The target is dynein light chain from Schistosomatidae.

Target sequence: MEISPNLIESSETKALVCHTDMSQSMQDDIITICLKYWNSCHSSLDTPACIKNALDKKYGSAWHCIIGDEYNSCVTHDSQCFLDFKFEKKSFMVYKTSL

Starting minibinder: MKIKFYLKGAKGELDIKLYAVEVDGKDFPRVEISAENGKTVYIALPSSRVVDLLIRHLRENGIPVRVEETEEYKAYVRANQ

The predicted pose of the binder on its target:
């Protein structure tokens, strides 16, 4: 039996949060935005840009969005503006900087 | 500003392809990074300056990269200075 990793923070989405400094409500909102675009009208190639644009509009610029296979990263980000999670074997990372 | 990046399990040179994509009338750089092991990530960044920083940090950390710029990316760079 694997040791239970981080609990699924949004029980209906089955996203596994890996690292974040955001409030729970901000995490939930941003995961919802990410999965909306992942599941819908834009191609997988444009999905990060759609997510970034949505986050820039809602939370101010400048957001960065990375989606894909497993990676390690170390980035500068604004306080309470970093979220790294996994959904269906894809890693999602979004973070905001002042630019 | 720091942006260090490494694909897990990947060895050797990374292929980086630079695009520009339009969303709601705004252009953003889109970066595709792939490794020999087939791992791929797609990245949306705020500007070409952040793209340059990413590439510089990869090279400074000893990661060889091969960069291909699409014509739309080159046009985006010219239009933004």
């Amino acid at each position: 039996m694997e040791i239970s990793p981080n609990l699924i923070e949004s029980s209906e989405t089955k996203a596994l949060v890996c690292h974040t400094d955001m409030s729970q409500s901000m995490q939930d909102d941003i995961i919802t935005i990410c999965l909306k675009y992942w599941n819908s009208c834009h191609s997988s190639l444009d999905t990060p840009a759609c997510i970034k644009n949505a986050l820039d509009k809602k939370y101010g610029s400048a957001w960065h969005c990375i989606i894909g296979d497993e990676y390690n990263s170390c980035v500068t980000h604004d306080s309470q503006c970093f979220l790294d999670f996994k959904f269906e074997k894809k890693s999602f990372m979004v973070y905001k900087t002042s630019l | 500003m720091k942006i260090k990046f490494y694909l897990k399990g990947a060895k050797g040179e990374l292929d980086i392809k630079l695009y520009a994509v339009e969303v709601d009338g705004k252009d953003f750089p889109r970066v595709e990074i792939s490794a020999e092991n087939g791992k791929t990530v797609y990245i949306a960044l705020p500007s070409s300056r952040v793209v340059d920083l990413l590439i510089r940090h990869l090279r400074e950390n000893g990661i060889p990269v091969r960069v291909e710029e699409t014509e739309e990316y080159k046009a985006y760079v010219r239009a933004n200075q």

Every structure and binding outcome here is a prediction drawn from a modeled interface, not a measurement.

The first variant is A44M. Binder Ala44, on strand 4, pairs its backbone with target Cys65 and nestles against helix residues Pro48, Ala49 and Lys52. Predicted affinity falls sharply. Methionine keeps the pairing but loses Lys52, and binder Asp24 loses its bonds to target Asn53 and Lys57, suggesting that the extra bulk displaces the binder.

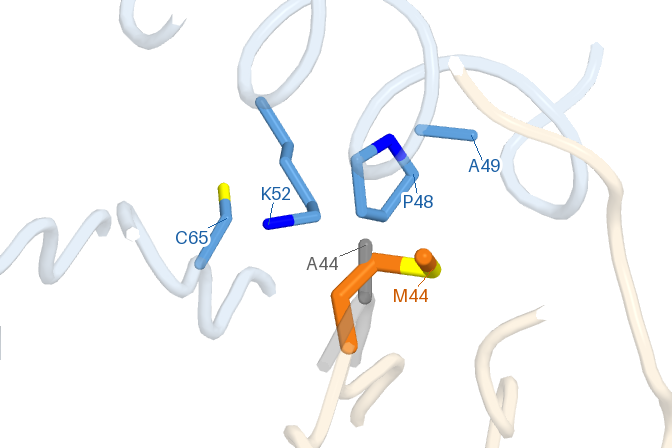
A44M beside target Pro48, Ala49, Lys52 and Cys65, with the old side chain gray, the new one orange and target residues blue. Here and below, any dashes link polar atoms that lie close in one sampled model; the discussion ignores those that don't recur across predictions.

F28L edits strand 3, where binder Phe28 rests on target Lys52 and Asn53. It comes out far behind the start in the prediction. Leucine holds only Lys52, so it probably covers too little of the helix.

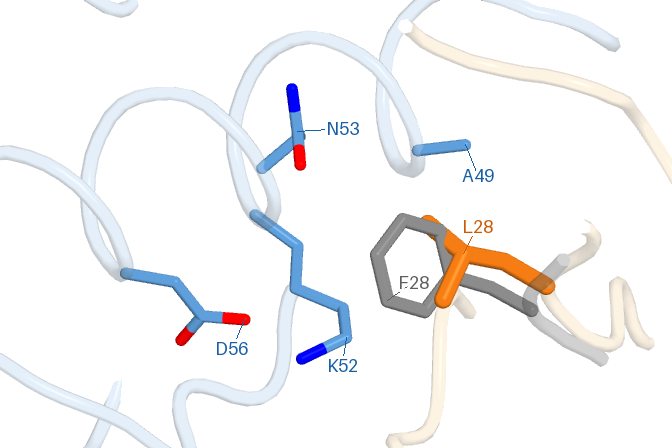
F28L with target Ala49, Lys52, Asn53 and Asp56.

T40K/P46F changes binder Thr40, whose backbone bonds to target Asp69, and binder Pro46, which lies against target Ala62 and His64. The pair underperforms the start in silico. Lysine preserves the backbone bonds, while phenylalanine trades His64 for target Leu99. That trade may be the cost, though neither edit is tested alone.

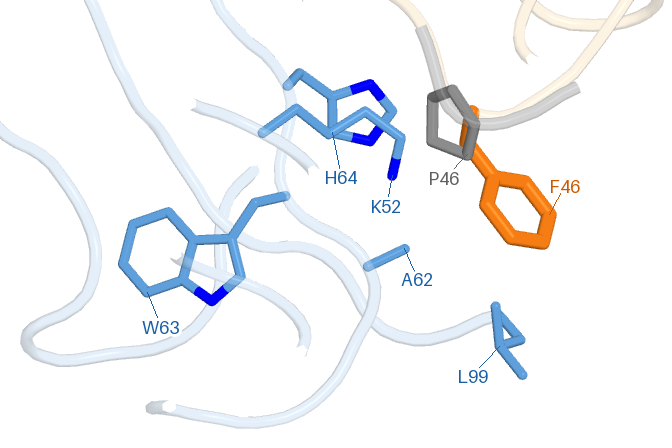
P46F with target Ala62, His64 and Leu99.

F28I returns to the binder ring that meets target Lys52 and Asn53. It is predicted to strengthen binding and becomes the working design. Isoleucine touches target Ala49 and Lys52. Since leucine is the same size, shape likely matters: branching nearer the backbone may fit this helix face better.

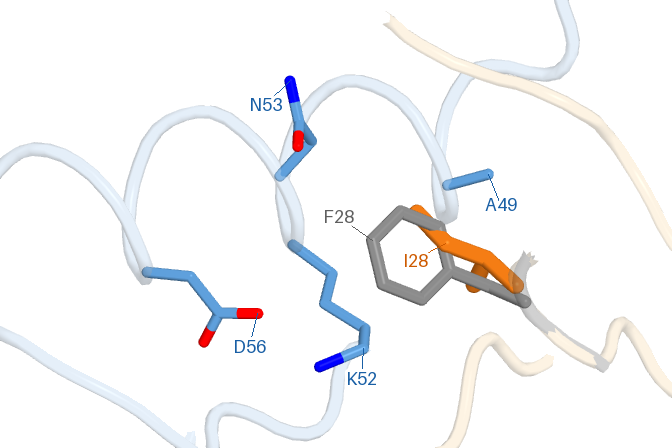
F28I with target Ala49, Lys52, Asn53 and Asp56.

K8Y/V21R replaces binder Lys8, which runs along target Glu70, Tyr71 and Asn72, and binder Val21, which contacts target Asp46 and Ala49. Predicted affinity falls below that of the working design. Tyrosine retains lysine's contacts; arginine forms a salt bridge with Asp46 but leaves Ala49. The charge pair may not repay the lost nonpolar contact, although either edit could be responsible.

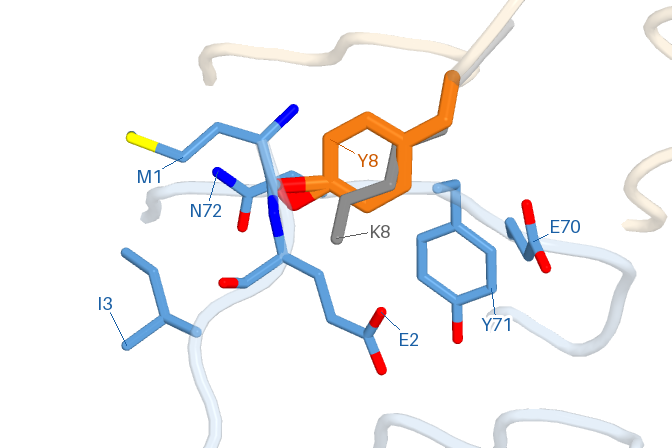
K8Y with target Glu70, Tyr71 and Asn72.

V23T alters strand 2, where binder Val23 sits on target Ala49 and Asn53. The edit is predicted to weaken binding greatly. Threonine keeps only Asn53, and binder Val21 parts from target Asp46. Swapping a methyl for a hydroxyl probably spoils the nonpolar fit over Ala49.

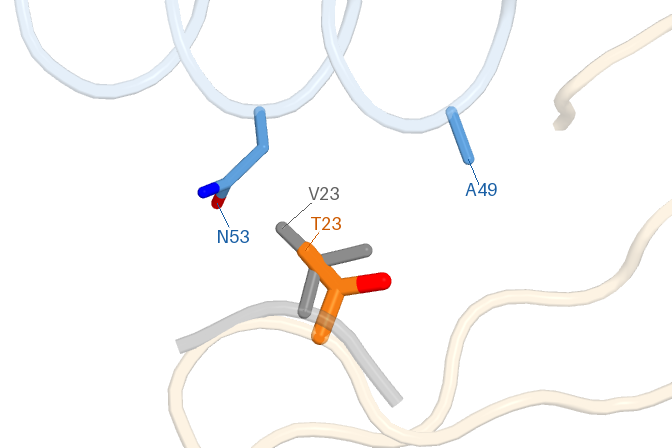
V23T with target Ala49 and Asn53.

L7P edits strand 1, where binder Leu7 only grazes target Glu70 and Tyr71. It outperforms the working design in silico and is kept. Proline also makes little contact, but binder Lys2 gains packing with target Val75 and Thr76, and binder Phe5 with target Ile66, while contacts with target Asp69 are lost. The benefit is probably indirect, with proline's constrained backbone reseating the strand.

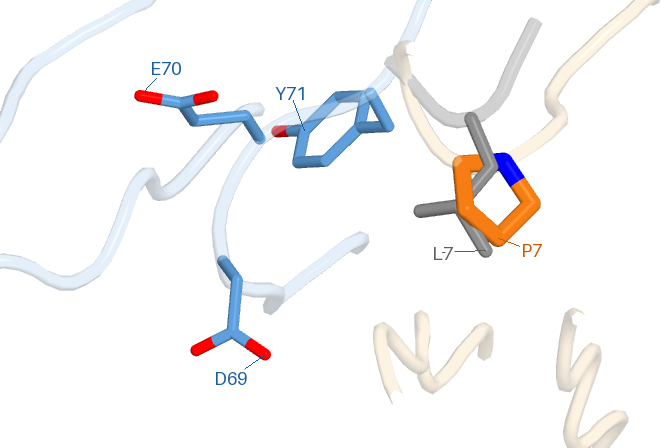
L7P with target Asp69, Glu70 and Tyr71.

F5V/R30V shortens two binder side chains. Phe5 spans target Ile66, Tyr71, Ser73, Val75, Met93 and Tyr95, while Arg30 leans on target Leu45 and bonds to its backbone. Predicted affinity rises, and both edits join the working design. Binder Val5 keeps Ile66 and Tyr71, and binder Val30 stays on target Leu45, now joined by binder Val21. Compact residues that favor strands may seat the sheet better, but the credit cannot be divided.

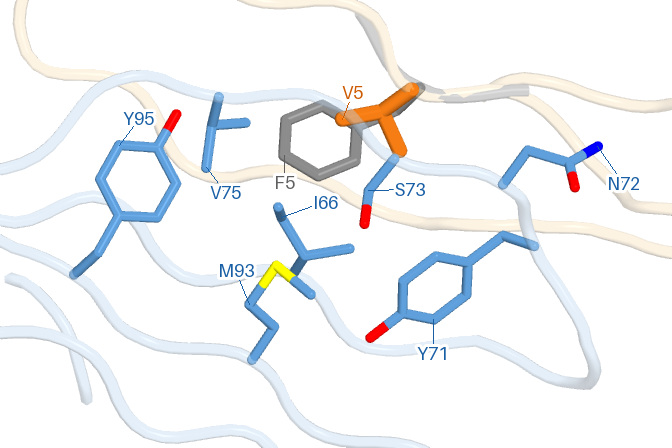
F5V with target Ile66, Tyr71, Ser73, Val75, Met93 and Tyr95.

K39H/L45N changes binder Lys39, salt-bridged to target Glu70, and binder Leu45, which touches target His64. The variant comes out far behind in the prediction. Histidine shifts to target Asp69, giving up the bridge; asparagine adds hydrogen bonds with target Trp63 and His64. These apparently cannot offset losing a charge pair, a hydrophobic side chain, or both.

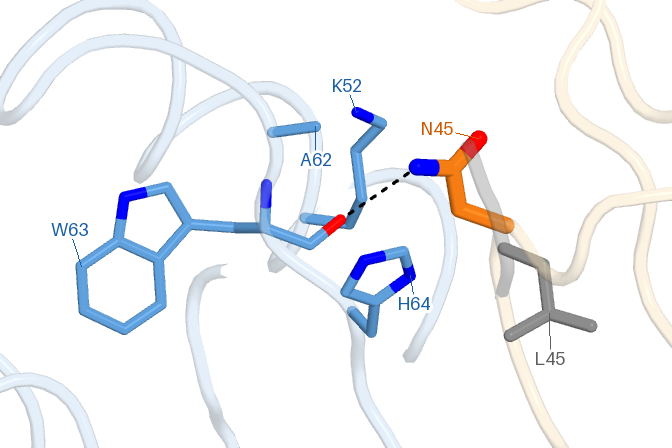
L45N with target Lys52, Trp63 and His64.

I43A trims binder Ile43, which rests against target Ile66. Predicted affinity is essentially unchanged, and the working design stays. Alanine only brushes target Cys65 and Ile66, suggesting that the larger side chain contributes little.

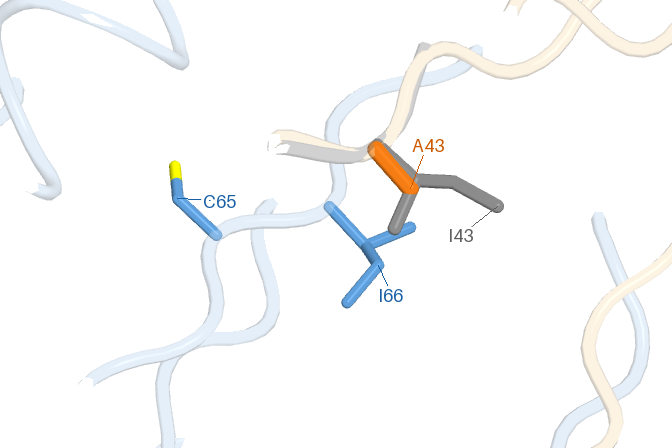
I43A with target Cys65 and Ile66.

K8V/Y42I edits binder Lys8, beside target Glu70 through Asn72, and binder Tyr42, which covers target Ser44 and Leu45. It draws level in silico and is not kept. Valine loses Asn72 and isoleucine adds target Pro48. Their backbone bonds to target Glu70 and Ile67 persist, which may explain the tolerance.

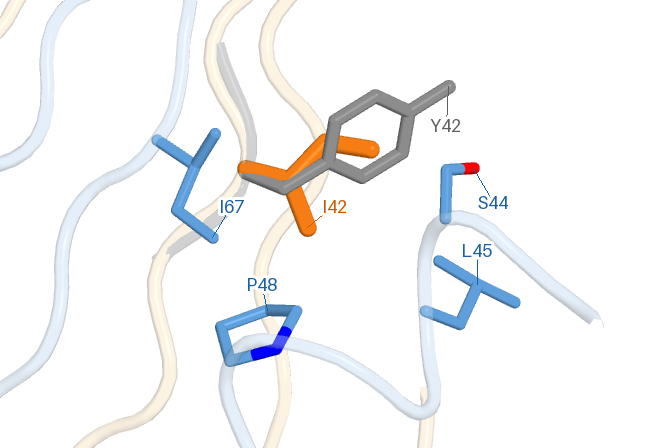
Y42I with target Ser44, Leu45, Pro48 and Ile67.

V5I enlarges binder Val5, which contacts target Ile66 and Tyr71. Predicted binding holds steady, so valine remains. Isoleucine also reaches target Val75, but wider coverage of this hydrophobic patch seems to bring no advantage.

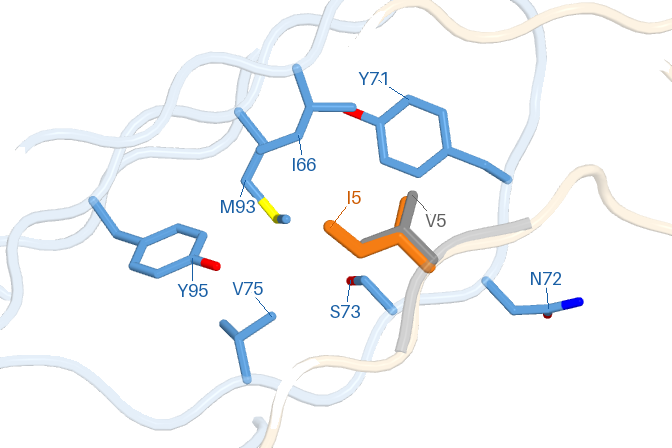
V5I with target Ile66, Tyr71 and Val75.

K2H replaces binder Lys2, whose backbone hydrogen-bonds to target Thr76. The prediction is about the same, and lysine stays. Histidine makes the same bonds, as expected for an interaction carried by the main chain.

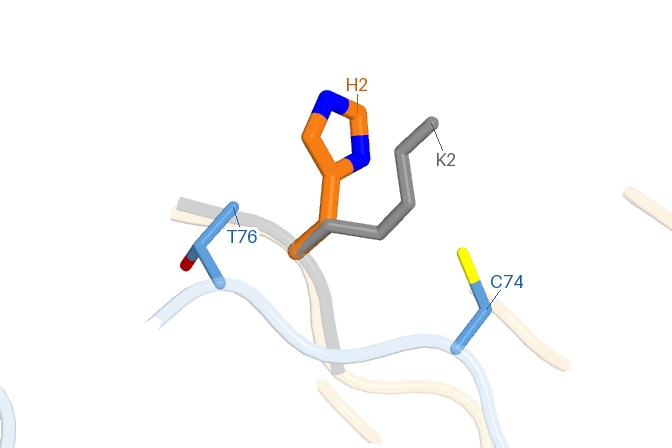
K2H with target Cys74 and Thr76.

V5A/A44D changes binder Val5, on target Ile66 and Tyr71, and binder Ala44, against target Pro48 and Lys52. Together they are predicted to diminish binding severely. Alanine now meets only target Ser73. Aspartate adds a hydrogen bond to target Cys65 but leaves Pro48, and binder Leu45 and Pro46 each lose packing. Lost hydrophobic contact and a charge in a tight site are both plausible causes.

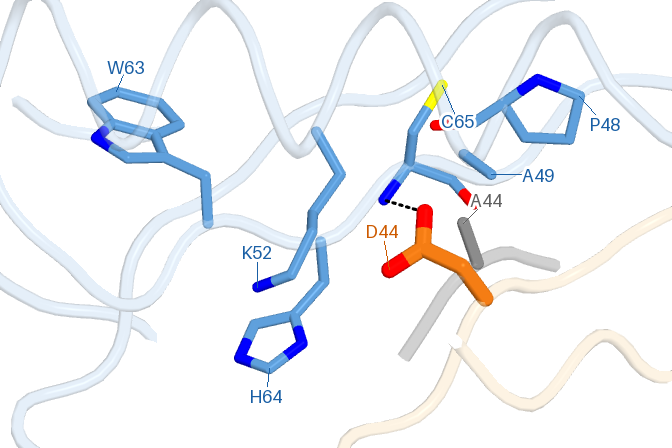
A44D with target Pro48, Lys52, His64 and Cys65.

I3A shortens binder Ile3, which in the working design only skims target His64, Cys74, Val75 and Tyr95. The variant performs comparably in silico and is not adopted. Alanine still lightly touches Cys74 and Val75; there was probably little packing to lose.

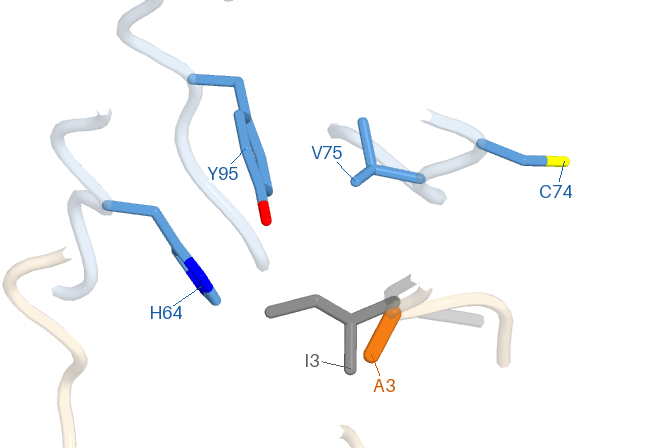
I3A with target His64, Cys74, Val75 and Tyr95.

V23K revisits binder Val23, now against target Ala49, Cys50 and Asn53. Predicted affinity hardly moves, and valine is retained. Lysine preserves those contacts and adds a salt bridge to target Asp46. Unlike threonine, it can presumably lay a hydrocarbon stem over Ala49 while holding its polar end clear.

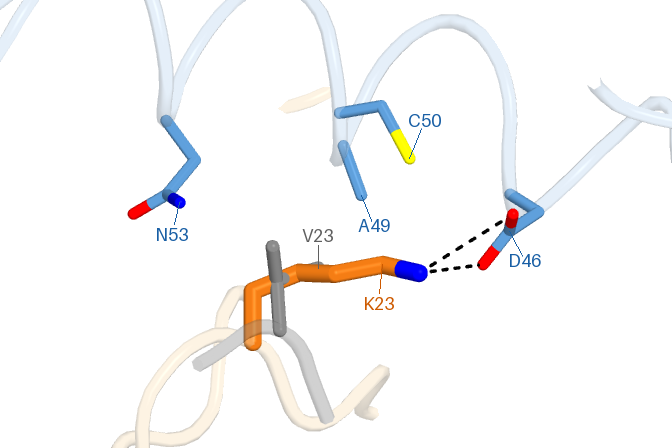
V23K with target Asp46, Ala49, Cys50 and Asn53.

The best design of the series carries F5V/L7P/F28I/R30V. It comes out far ahead of the start in the prediction, with a confidently modeled interface.

Final sequence: MKIKVYPKGAKGELDIKLYAVEVDGKDIPVVEISAENGKTVYIALPSSRVVDLLIRHLRENGIPVRVEETEEYKAYVRANQ

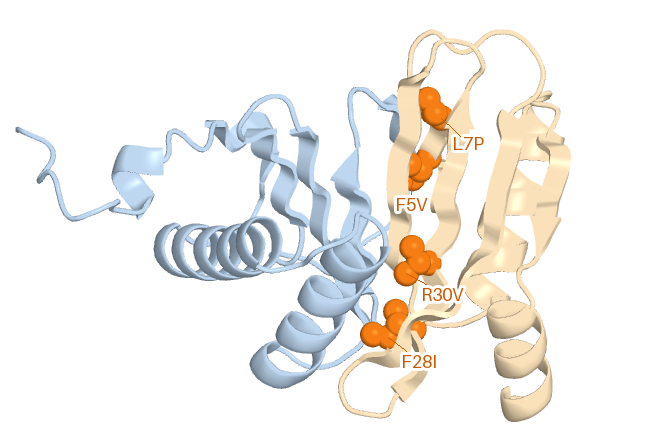
The final complex, with the target pale blue, the binder pale orange and side chains that differ from the start as orange spheres.

The predictions favor a binder that pairs two strands with the target backbone: binder positions 2, 4, 6 and 8 with target Thr76, Cys74, Asn72 and Glu70, and positions 40, 42 and 44 with target Asp69, Ile67 and Cys65. Binder positions 2, 3 and 43 tolerate the replacements tried, as do 8 and 42 when changed together to valine and isoleucine. Proline is favored at 7, and valine or isoleucine suffices at 5, over target Ile66 and Tyr71.

Against the target helix, the models prefer closely fitted nonpolar surface from the binder: alanine at 44, isoleucine at 28, and valine or a lysine stem at 23, with valines at 21 and 30 covering target Leu45. They disfavor methionine at 44, leucine at 28 and threonine at 23. Paired edits give less certain grounds for keeping binder Lys39, Leu45 and Pro46, and for avoiding alanine at 5, arginine at 21 and aspartate at 44. Added polar bonds bring no predicted gain in these variants, so preserving the nonpolar fit comes first.